Designing a minibinder against a green algal cupin domain

A phenylalanine on a strand offers its broad aromatic ring at this binding site, with a second phenylalanine on a loop nearby. Both belong to the target, a Cupin 2 conserved barrel domain-containing protein from Chlorophyta. The binder is a helical miniprotein of 74 residues. Every structure and binding effect here is predicted by computer, not measured.

Target sequence: MGLAQAKVVTMDDKTTMEITLKPGFDWVKEVSPKLPGCPEWCPANHFGYLQSGTMKINYKDGSTETVNAGSSYNIPPGHLPEVIGDVPCVMVEFSQSTAAVVKEMKD

Starting binder sequence: SSEFERVVADGADTYLSFDSFVKRRGLDTPEVRRNFEEALYASFRRFLRQLGFGDEEIERLFRKLMRVLKRAAQ

In silico complex, binder last:
Amino acid sequence: MGLAQAKVVTMDDKTTMEITLKPGFDWVKEVSPKLPGCPEWCPANHFGYLQSGTMKINYKDGSTETVNAGSSYNIPPGHLPEVIGDVPCVMVEFSQSTAAVVKEMKD
Amino acid sequence: SSEFERVVADGADTYLSFDSFVKRRGLDTPEVRRNFEEALYASFRRFLRQLGFGDEEIERLFRKLMRVLKRAAQ
């Protein structure tokens, strides 16, 4: 992973993942070969917050979405990220379950 | 169903992790929170639509979820 880094970050007992994508990052080149079937499109759902940089998301249907620093994003499966310009994209992605909240929703 | 419970649990985890993040990083502003809640709603709606929920019901469930999570984050 030459142009991508990921690390686990813990804040107040909450675990998140900080991801850095450098300019020129190519998901098909750097990530796809490490996945079963070498998919042409990222199969994961991503929910995060872009701390810095500008990220363009390319979708299978040809549409695109731009994520600017300071924005949260929710990116469905079937996408490819693209770093715009010379500023690395640094983002934090969130994901954990809490059973207590589920119980309160049932009231 | 267990799929519904998973969607709610994932949303709750996302919210609480975000809440801790903005508080620790000094990013806790109305604009940042509004943008986050819009993204969370879009995610919540997408998954519940796949489970057959209608928009009116999804909005009610999301309002309840937000009340519960805002209380839990205090």
């Amino acid at each position: 992973m030459g142009l991508a880094q990921a690390k686990v970050v813990t804040m107040d007992d909450k675990t998140t993942m900080e991801i850095t994508l450098k300019p020129g990052f190519d998901w098909v080149k750097e990530v796809s070969p490490k996945l079963p079937g070498c998919p042409e499109w990222c199969p994961a759902n991503h929910f995060g917050y872009l701390q810095s940089g500008t990220m363009k998301i390319n979708y299978k249907d040809g549409s695109t979405e731009t994520v600017n620093a300071g924005s949260s994003y929710n990116i469905p499966p079937g996408h490819l990220p693209e770093v715009i310009g010379d500023v690395p994209c640094v983002m934090v992605e969130f994901s954990q379950s809490t059973a207590a909240v589920v119980k309160e929703m049932k009231d | 169903s267990s799929e519904f419970e998973r969607v709610v649990a994932d949303g709750a985890d996302t919210y609480l992790s975000f809440d801790s993040f903005v508080k620790r990083r000094g990013l806790d502003t109305p604009e940042v929170r509004r943008n986050f809640e819009e993204a969370l709603y879009a995610s919540f709606r997408r998954f519940l639509r796949q489970l057959g929920f209608g928009d009116e019901e999804i909005e009610r469930l999301f309002r309840k979820l937000m009340r519960v999570l805002k209380r839990a984050a205090q």

The two target rings are Phe47 and Phe94, and the binder's first and second helices lie across them. Each variant is made from, and compared with, the parent sequence, meaning the best design so far.

On the binder's second helix, Phe36 rests against target Phe47 and Ser72, and Leu40 also meets that ring. What happens when both grow, through F36W and L40F? The variant is predicted to bind worse and is set aside. Its position on the target is uncertain. Crowding is plausible, but neither mutation can be blamed alone.

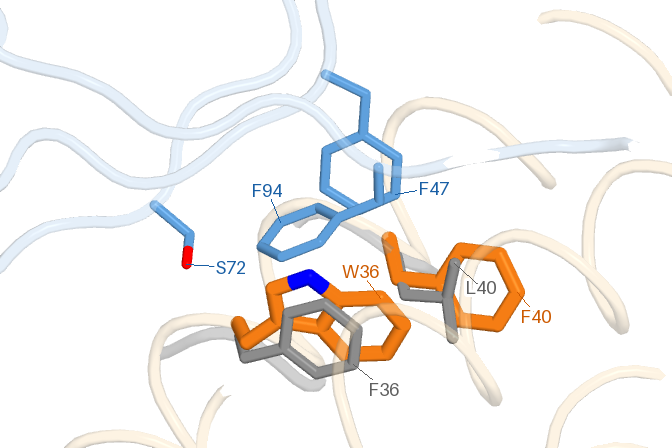
F36W and L40F, with old side chains in gray, new ones in orange, and target Phe47, Ser72 and Phe94 in blue. Throughout, dashed lines are the polar contacts of just the one model drawn; the discussion ignores those that don't recur across predictions.

What if F36S instead puts a small polar side chain where the binder's ring meets target Phe47 and Ser72? Computed binding goes down, so Phe36 stays. No reliable bound arrangement emerges, though serine would presumably leave nonpolar surface uncovered.

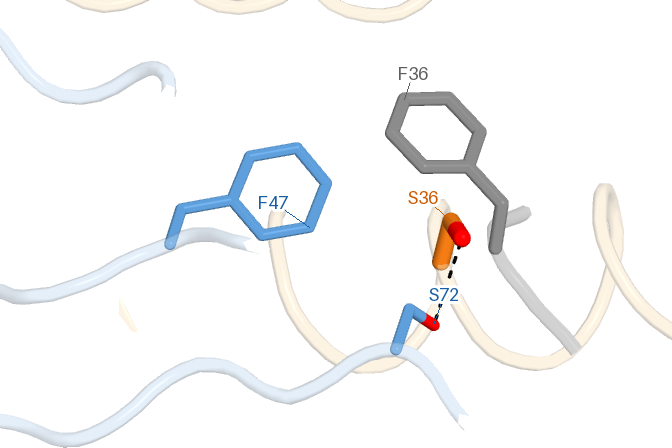
F36S beside target Phe47 and Ser72.

Binder Ser17, on the first helix, touches target Phe94, while Ala39, on the second, touches target Phe47 and Ser72. How do S17N and A39V fare together? They are predicted to strengthen binding greatly, and this variant becomes the parent sequence. Both positions keep their partners, with Asn17 adding target Lys14 and Thr16, and Val39 adding target Tyr73 and Asn74. Elsewhere, binder Ser43 gains a hydrogen bond to Asn74, and binder Asn35 loses contact with target Ser71. The modestly larger side chains probably fill spare room, although their contributions cannot be separated.

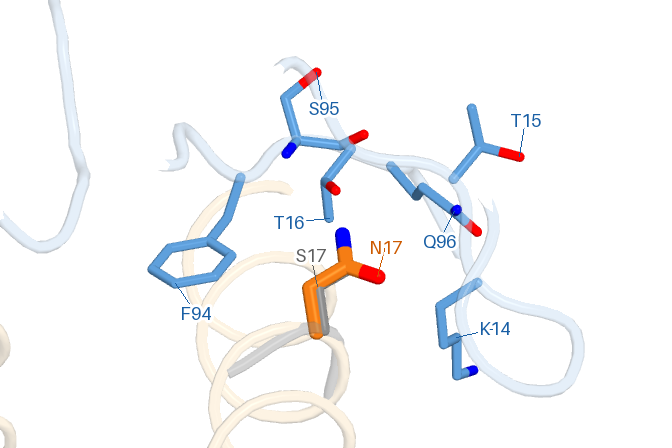
S17N among target Lys14, Thr15, Thr16, Phe94, Ser95 and Gln96.

Binder Phe18 leans on target Phe94, and Leu27, in the loop after the first helix, lies against target Tyr49. What follows from F18L with L27E? Predicted binding is far weaker, and the parent sequence stands. The complex cannot be modelled with confidence. Removing a ring and placing a charge against an aromatic surface could each be costly.

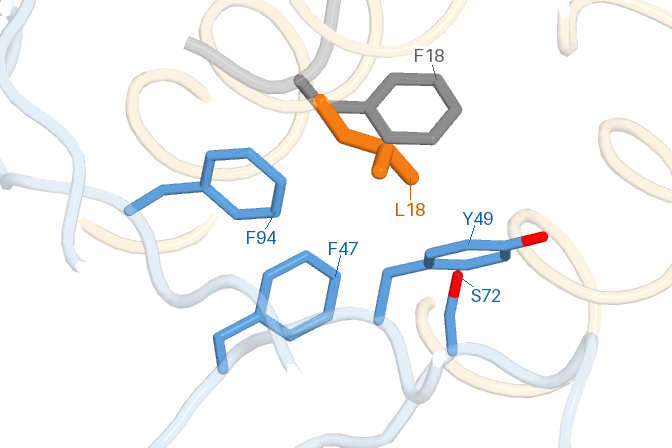
F18L with target Phe47, Tyr49, Ser72 and Phe94.

On the first helix, Asp13 contacts target Gln96 and Ser97 and hydrogen bonds to their backbone, while Thr14 touches target Phe47 and Phe94. Where do D13E and T14I take the design? Computed binding goes up, and both mutations are carried forward. Glu13 gives up the hydrogen bonds and only grazes Gln96, but Ile14 keeps both rings and adds target Ser95. Binder Asn35 regains target Ser71, while target Asn74 loses its packing with binder Ser43 and a hydrogen bond from binder Arg46. Exchanging threonine's hydroxyl for hydrocarbon beside the rings may outweigh these losses, though the pair does not isolate that effect.

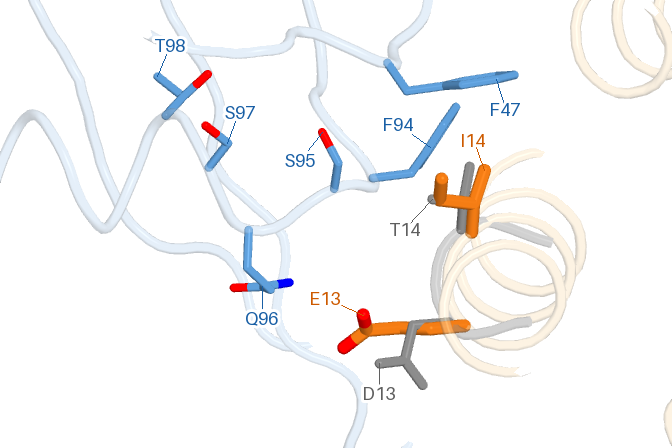
T14I and D13E near target Phe47, Phe94, Ser95, Gln96, Ser97 and Thr98.

What does F18I do, replacing the binder ring that lies on target Phe94 with a branched aliphatic group? It is predicted to weaken binding sharply, and Phe18 is retained. There is no dependable model of the contacts, but greasiness alone seems insufficient here. Isoleucine lacks the reach and flat face of phenylalanine.

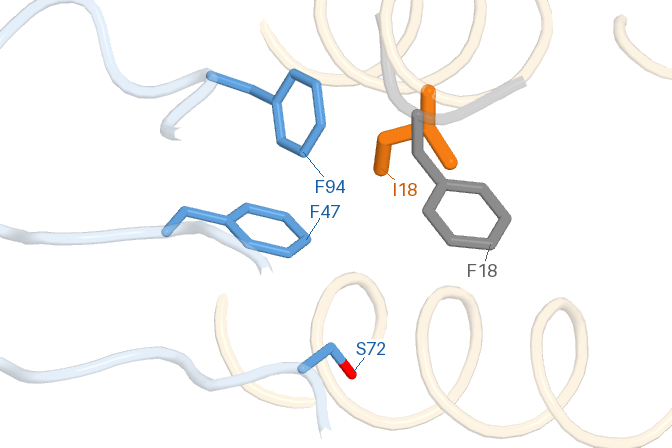
F18I alongside target Phe47, Ser72 and Phe94.

Binder Ile14 sits against target Phe47, Phe94 and Ser95, whereas Arg46, on the second helix, just brushes target Asn74. How does a variant with I14W and R46N compare? It is predicted to bind much worse and is dropped. Its placement is unresolved. Tryptophan may be too large for the space beside the rings, and the loss of arginine may also matter.

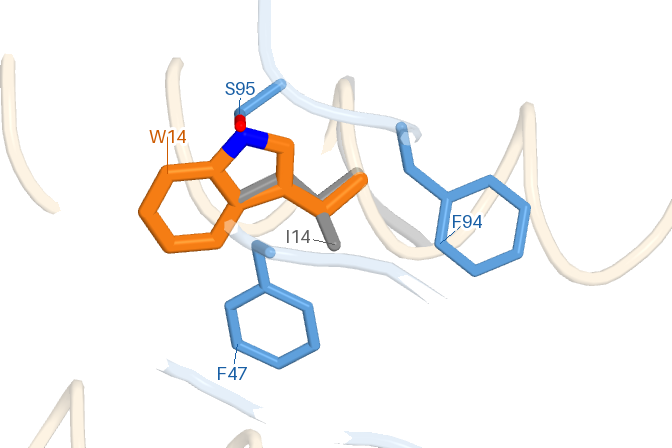
I14W, with the variant laid onto the earlier design's pose, near target Phe47, Phe94 and Ser95.

Suppose I14L moves the branch point of that same side chain, while L27Y puts a ring where the binder's loop meets target Tyr49. Which way does binding move? Computed binding falls steeply, and neither mutation is kept. Leu14 holds both phenylalanines but loses Ser95. Tyr27 keeps Tyr49 and adds packing and a hydrogen bond with target Gln51, and binder Arg25 forms a salt bridge with target Glu18. The fit at position 14 may matter more than these additions, or tyrosine may carry a cost of its own.

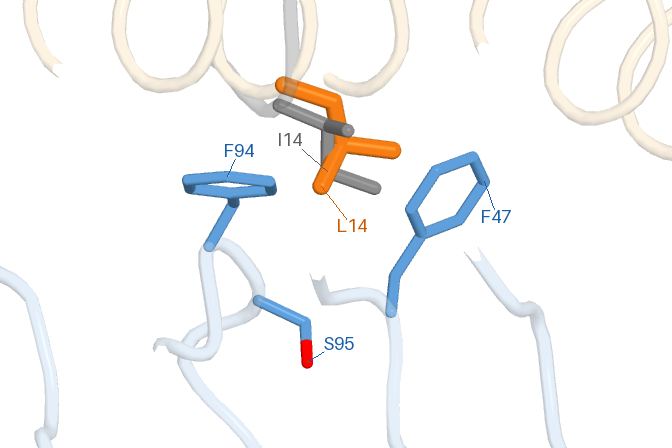
I14L next to target Phe47, Phe94 and Ser95.

Methionine is nonpolar and flexible. How does it serve in F36M, where the binder's ring covers target Phe47 and Ser72? The variant is predicted to bind far worse, leaving the parent sequence unchanged. Met36 hardly reaches either partner. Binder Asn35 loses target Ser71, although Arg46 gains a hydrogen bond to target Asn74. Together with the serine result, this suggests that the site favors the broad, rigid shape of phenylalanine.

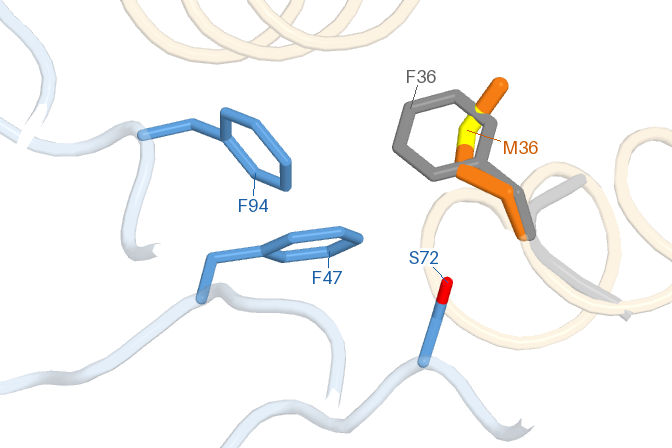
F36M with target Phe47, Ser72 and Phe94.

Binder Glu13 makes only glancing contact with target Gln96. What comes of shortening it with E13T? This mutation is predicted to weaken binding, so Glu13 remains. Thr13 sits more closely against Gln96, but binder Ile14 loses target Ser95, and binder Ser20 loses a hydrogen bond to target Asp12. A closer local contact may come at the price of shifting the helix.

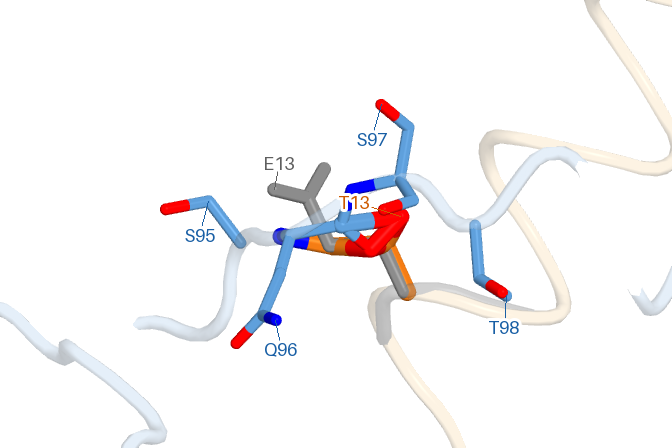
E13T, with the old binder laid onto the new pose, beside target Ser95, Gln96, Ser97 and Thr98.

How does the binder's contact with target Phe94 respond to F18M? Computed binding goes down, and the mutation is not adopted. Met18 still meets Phe94, binder Phe36 now does too, and Glu13 gains a hydrogen bond to target Gln96, so the contacts alone do not explain the decline. It is milder than with isoleucine, perhaps because methionine preserves reach while still lacking a ring.

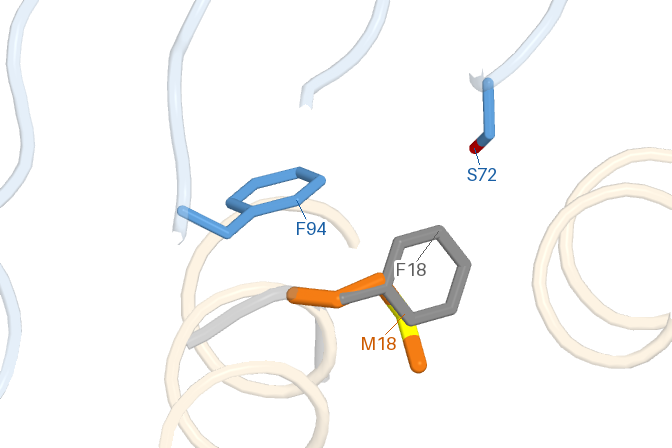
F18M near target Ser72 and Phe94.

Gly11, in the binder's first helix, has no lasting contact with the target. What is the effect of G11H? The variant is predicted to bind better and becomes the parent sequence. His11 has no steady partner on the target either. On the second helix, Ser43 trades its hydrogen bond to target Asn74 for packing against that residue and target Phe47, and Arg46 gains a hydrogen bond to Asn74. Glycine tends to destabilize helices, so replacing it may steady the binder and help indirectly.

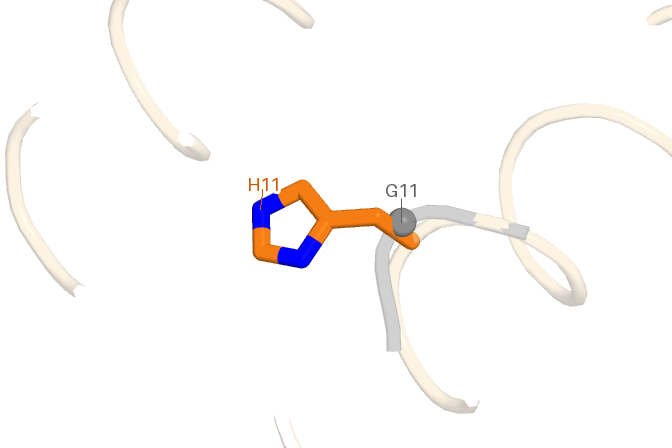
G11H, with no target residue close enough to be drawn.

Binder Val39 nestles among target Phe47, Ser72, Tyr73 and Asn74. What does a ring do there, in V39Y? Predicted binding drops a long way, and valine stays. Tyr39 loses Asn74 while keeping the other partners. The spot probably accommodates a compact side chain better than a long aromatic one.

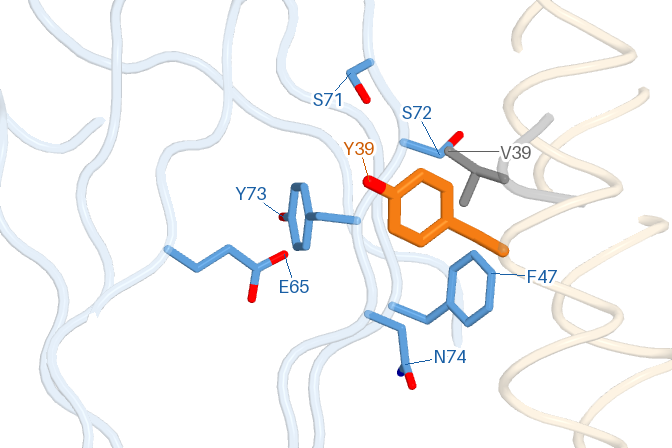
V39Y among target Phe47, Glu65, Ser71, Ser72, Tyr73 and Asn74.

Binder Ile14 contacts target Phe47, Phe94 and Ser95, and Phe18 shares Phe94. What results from combining I14F and F18Y? The pair is predicted to weaken binding greatly and is discarded. Phe14 retains only target Phe47, Tyr18 stays on Phe94, and the binder's own Phe47 picks up target Asn45. A rigid ring at position 14 may fit less well than isoleucine, though the new hydroxyl at 18 could contribute.

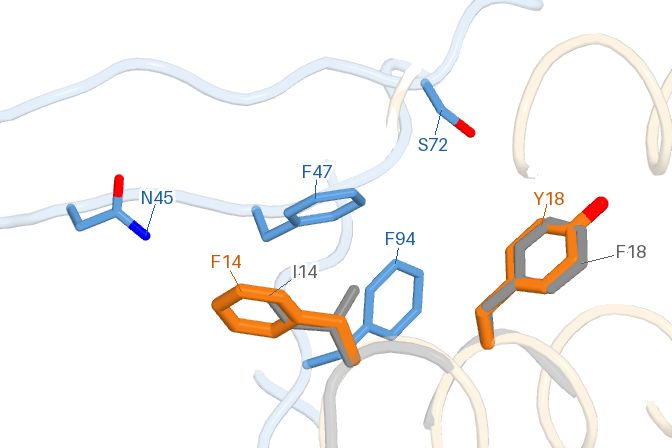
I14F and F18Y, with the old binder laid onto the new pose, near target Asn45, Phe47, Ser72 and Phe94.

Toward the end of the first helix, Phe21 spans target Tyr49, Gln51, Val92 and Phe94, and Arg25 hydrogen bonds to Gln51. How does the design do with F21T and R25N? It is predicted to bind much worse, so the parent sequence holds. No trustworthy complex is obtained. Threonine probably cannot cover the same patch, and asparagine may fall short of Gln51.

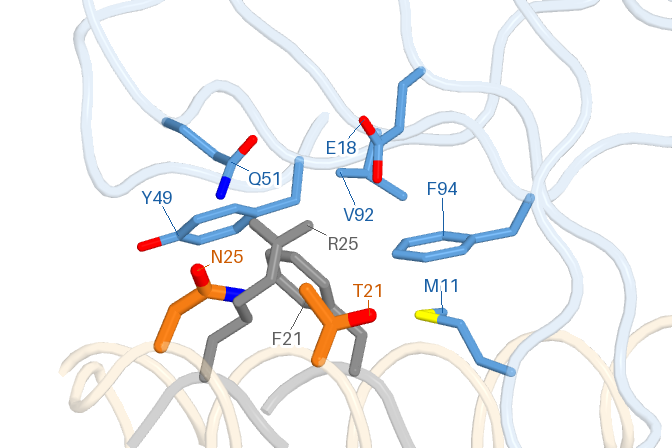
F21T and R25N with target Met11, Glu18, Tyr49, Gln51, Val92 and Phe94.

Asn35, on the binder's second helix, touches target Ser71 and hydrogen bonds to the backbone of Ser72. What does N35E bring? Computed binding goes down sharply, and Asn35 is kept. Glu35 preserves both interactions and even adds a hydrogen bond to Ser71, so the contacts do not account for the result. One possibility is the cost of drawing a charged group partly out of water.

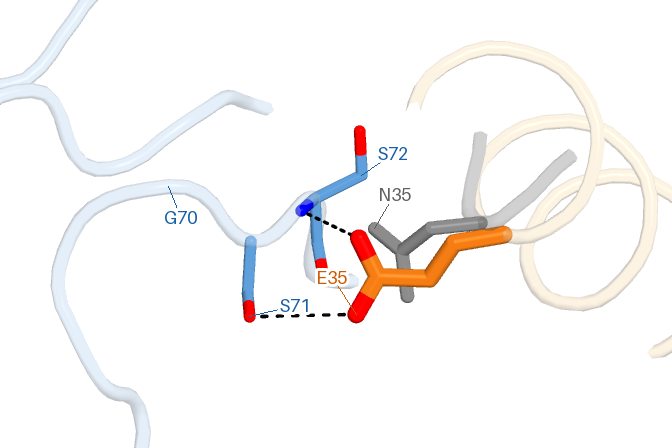
N35E beside target Gly70, Ser71 and Ser72.

What if N35L makes that partner of target Ser71 and Ser72 nonpolar, while L40F enlarges the binder's leucine against target Phe47? Binding is predicted to be far weaker, and neither mutation carries forward. The bound geometry is unclear. Leucine's side chain cannot form a hydrogen bond, and Phe40 may crowd its neighbors, but neither is tested alone.

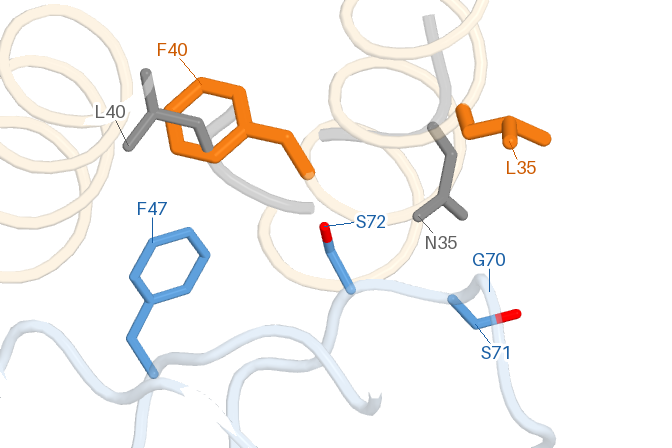
N35L and L40F near target Phe47, Gly70, Ser71 and Ser72.

In the parent sequence, Asn17 touches target Thr16 and Phe94 and hydrogen bonds to the Phe94 backbone, while Arg46 hydrogen bonds to target Asn74 and rests on Pro76. How do N17W and R46D play out? They are predicted to weaken binding greatly and are not retained. Trp17 contacts target Lys14, Thr16 and Phe94 without the backbone bond, and Asp46 makes no stable contact. Binder Ile14 also loses target Ser95, and Ser43 loses target Asn74. The added bulk apparently fails to repay these losses.

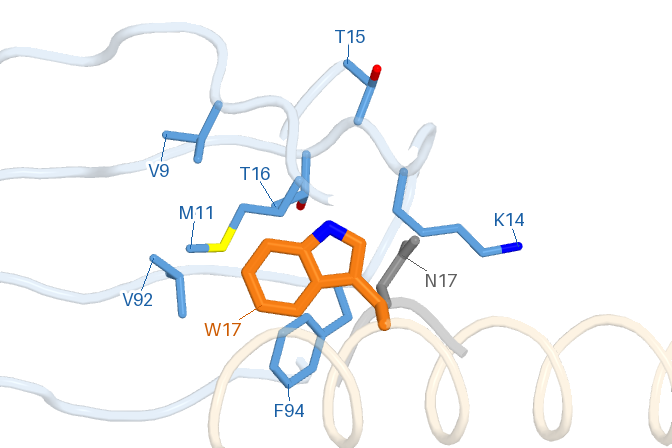
N17W among target Val9, Met11, Lys14, Thr15, Thr16, Val92 and Phe94.

The best design overall carries G11H, D13E, T14I, S17N and A39V. It is predicted to bind far better than the starting binder, and its interface is modelled with confidence.

Final binder sequence: SSEFERVVADHAEIYLNFDSFVKRRGLDTPEVRRNFEEVLYASFRRFLRQLGFGDEEIERLFRKLMRVLKRAAQ

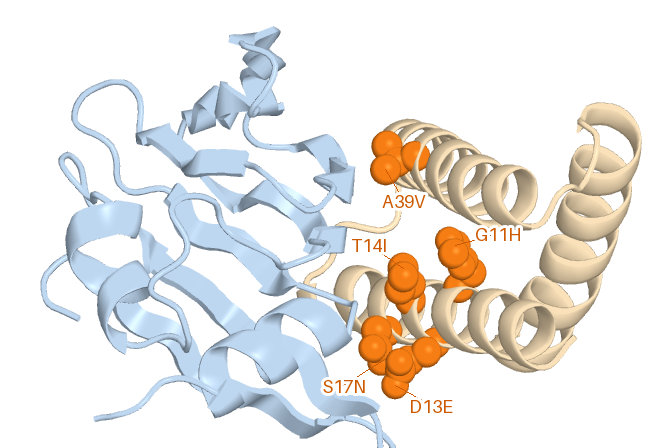
The whole final complex, with the target in pale blue, the binder in pale orange, and side chains that differ from the start as orange spheres.

The predictions favor a binder that covers target Phe47 and Phe94 with closely fitted nonpolar side chains. On the binder, that means phenylalanine at 18 and 36 and a compact valine at 39, each supported by single mutations. Paired mutations also point, less directly, to isoleucine at 14, phenylalanine at 21 and leucine at 27 and 40.

Around this core, the favored design uses neutral asparagines at 17 and 35 to hydrogen bond to the target's backbone, and long arginines at 25 and 46 to reach target Gln51 and Asn74. Glutamate is preferred to threonine at 13, and histidine to glycine at 11, away from direct contact. The predictions argue against removing the core rings, introducing aromatic bulk at 14, 39 or 40, or placing a negative charge at 35. They also caution against judging a mutation by the hydrogen bonds it adds, since several variants gain one while computed binding goes down.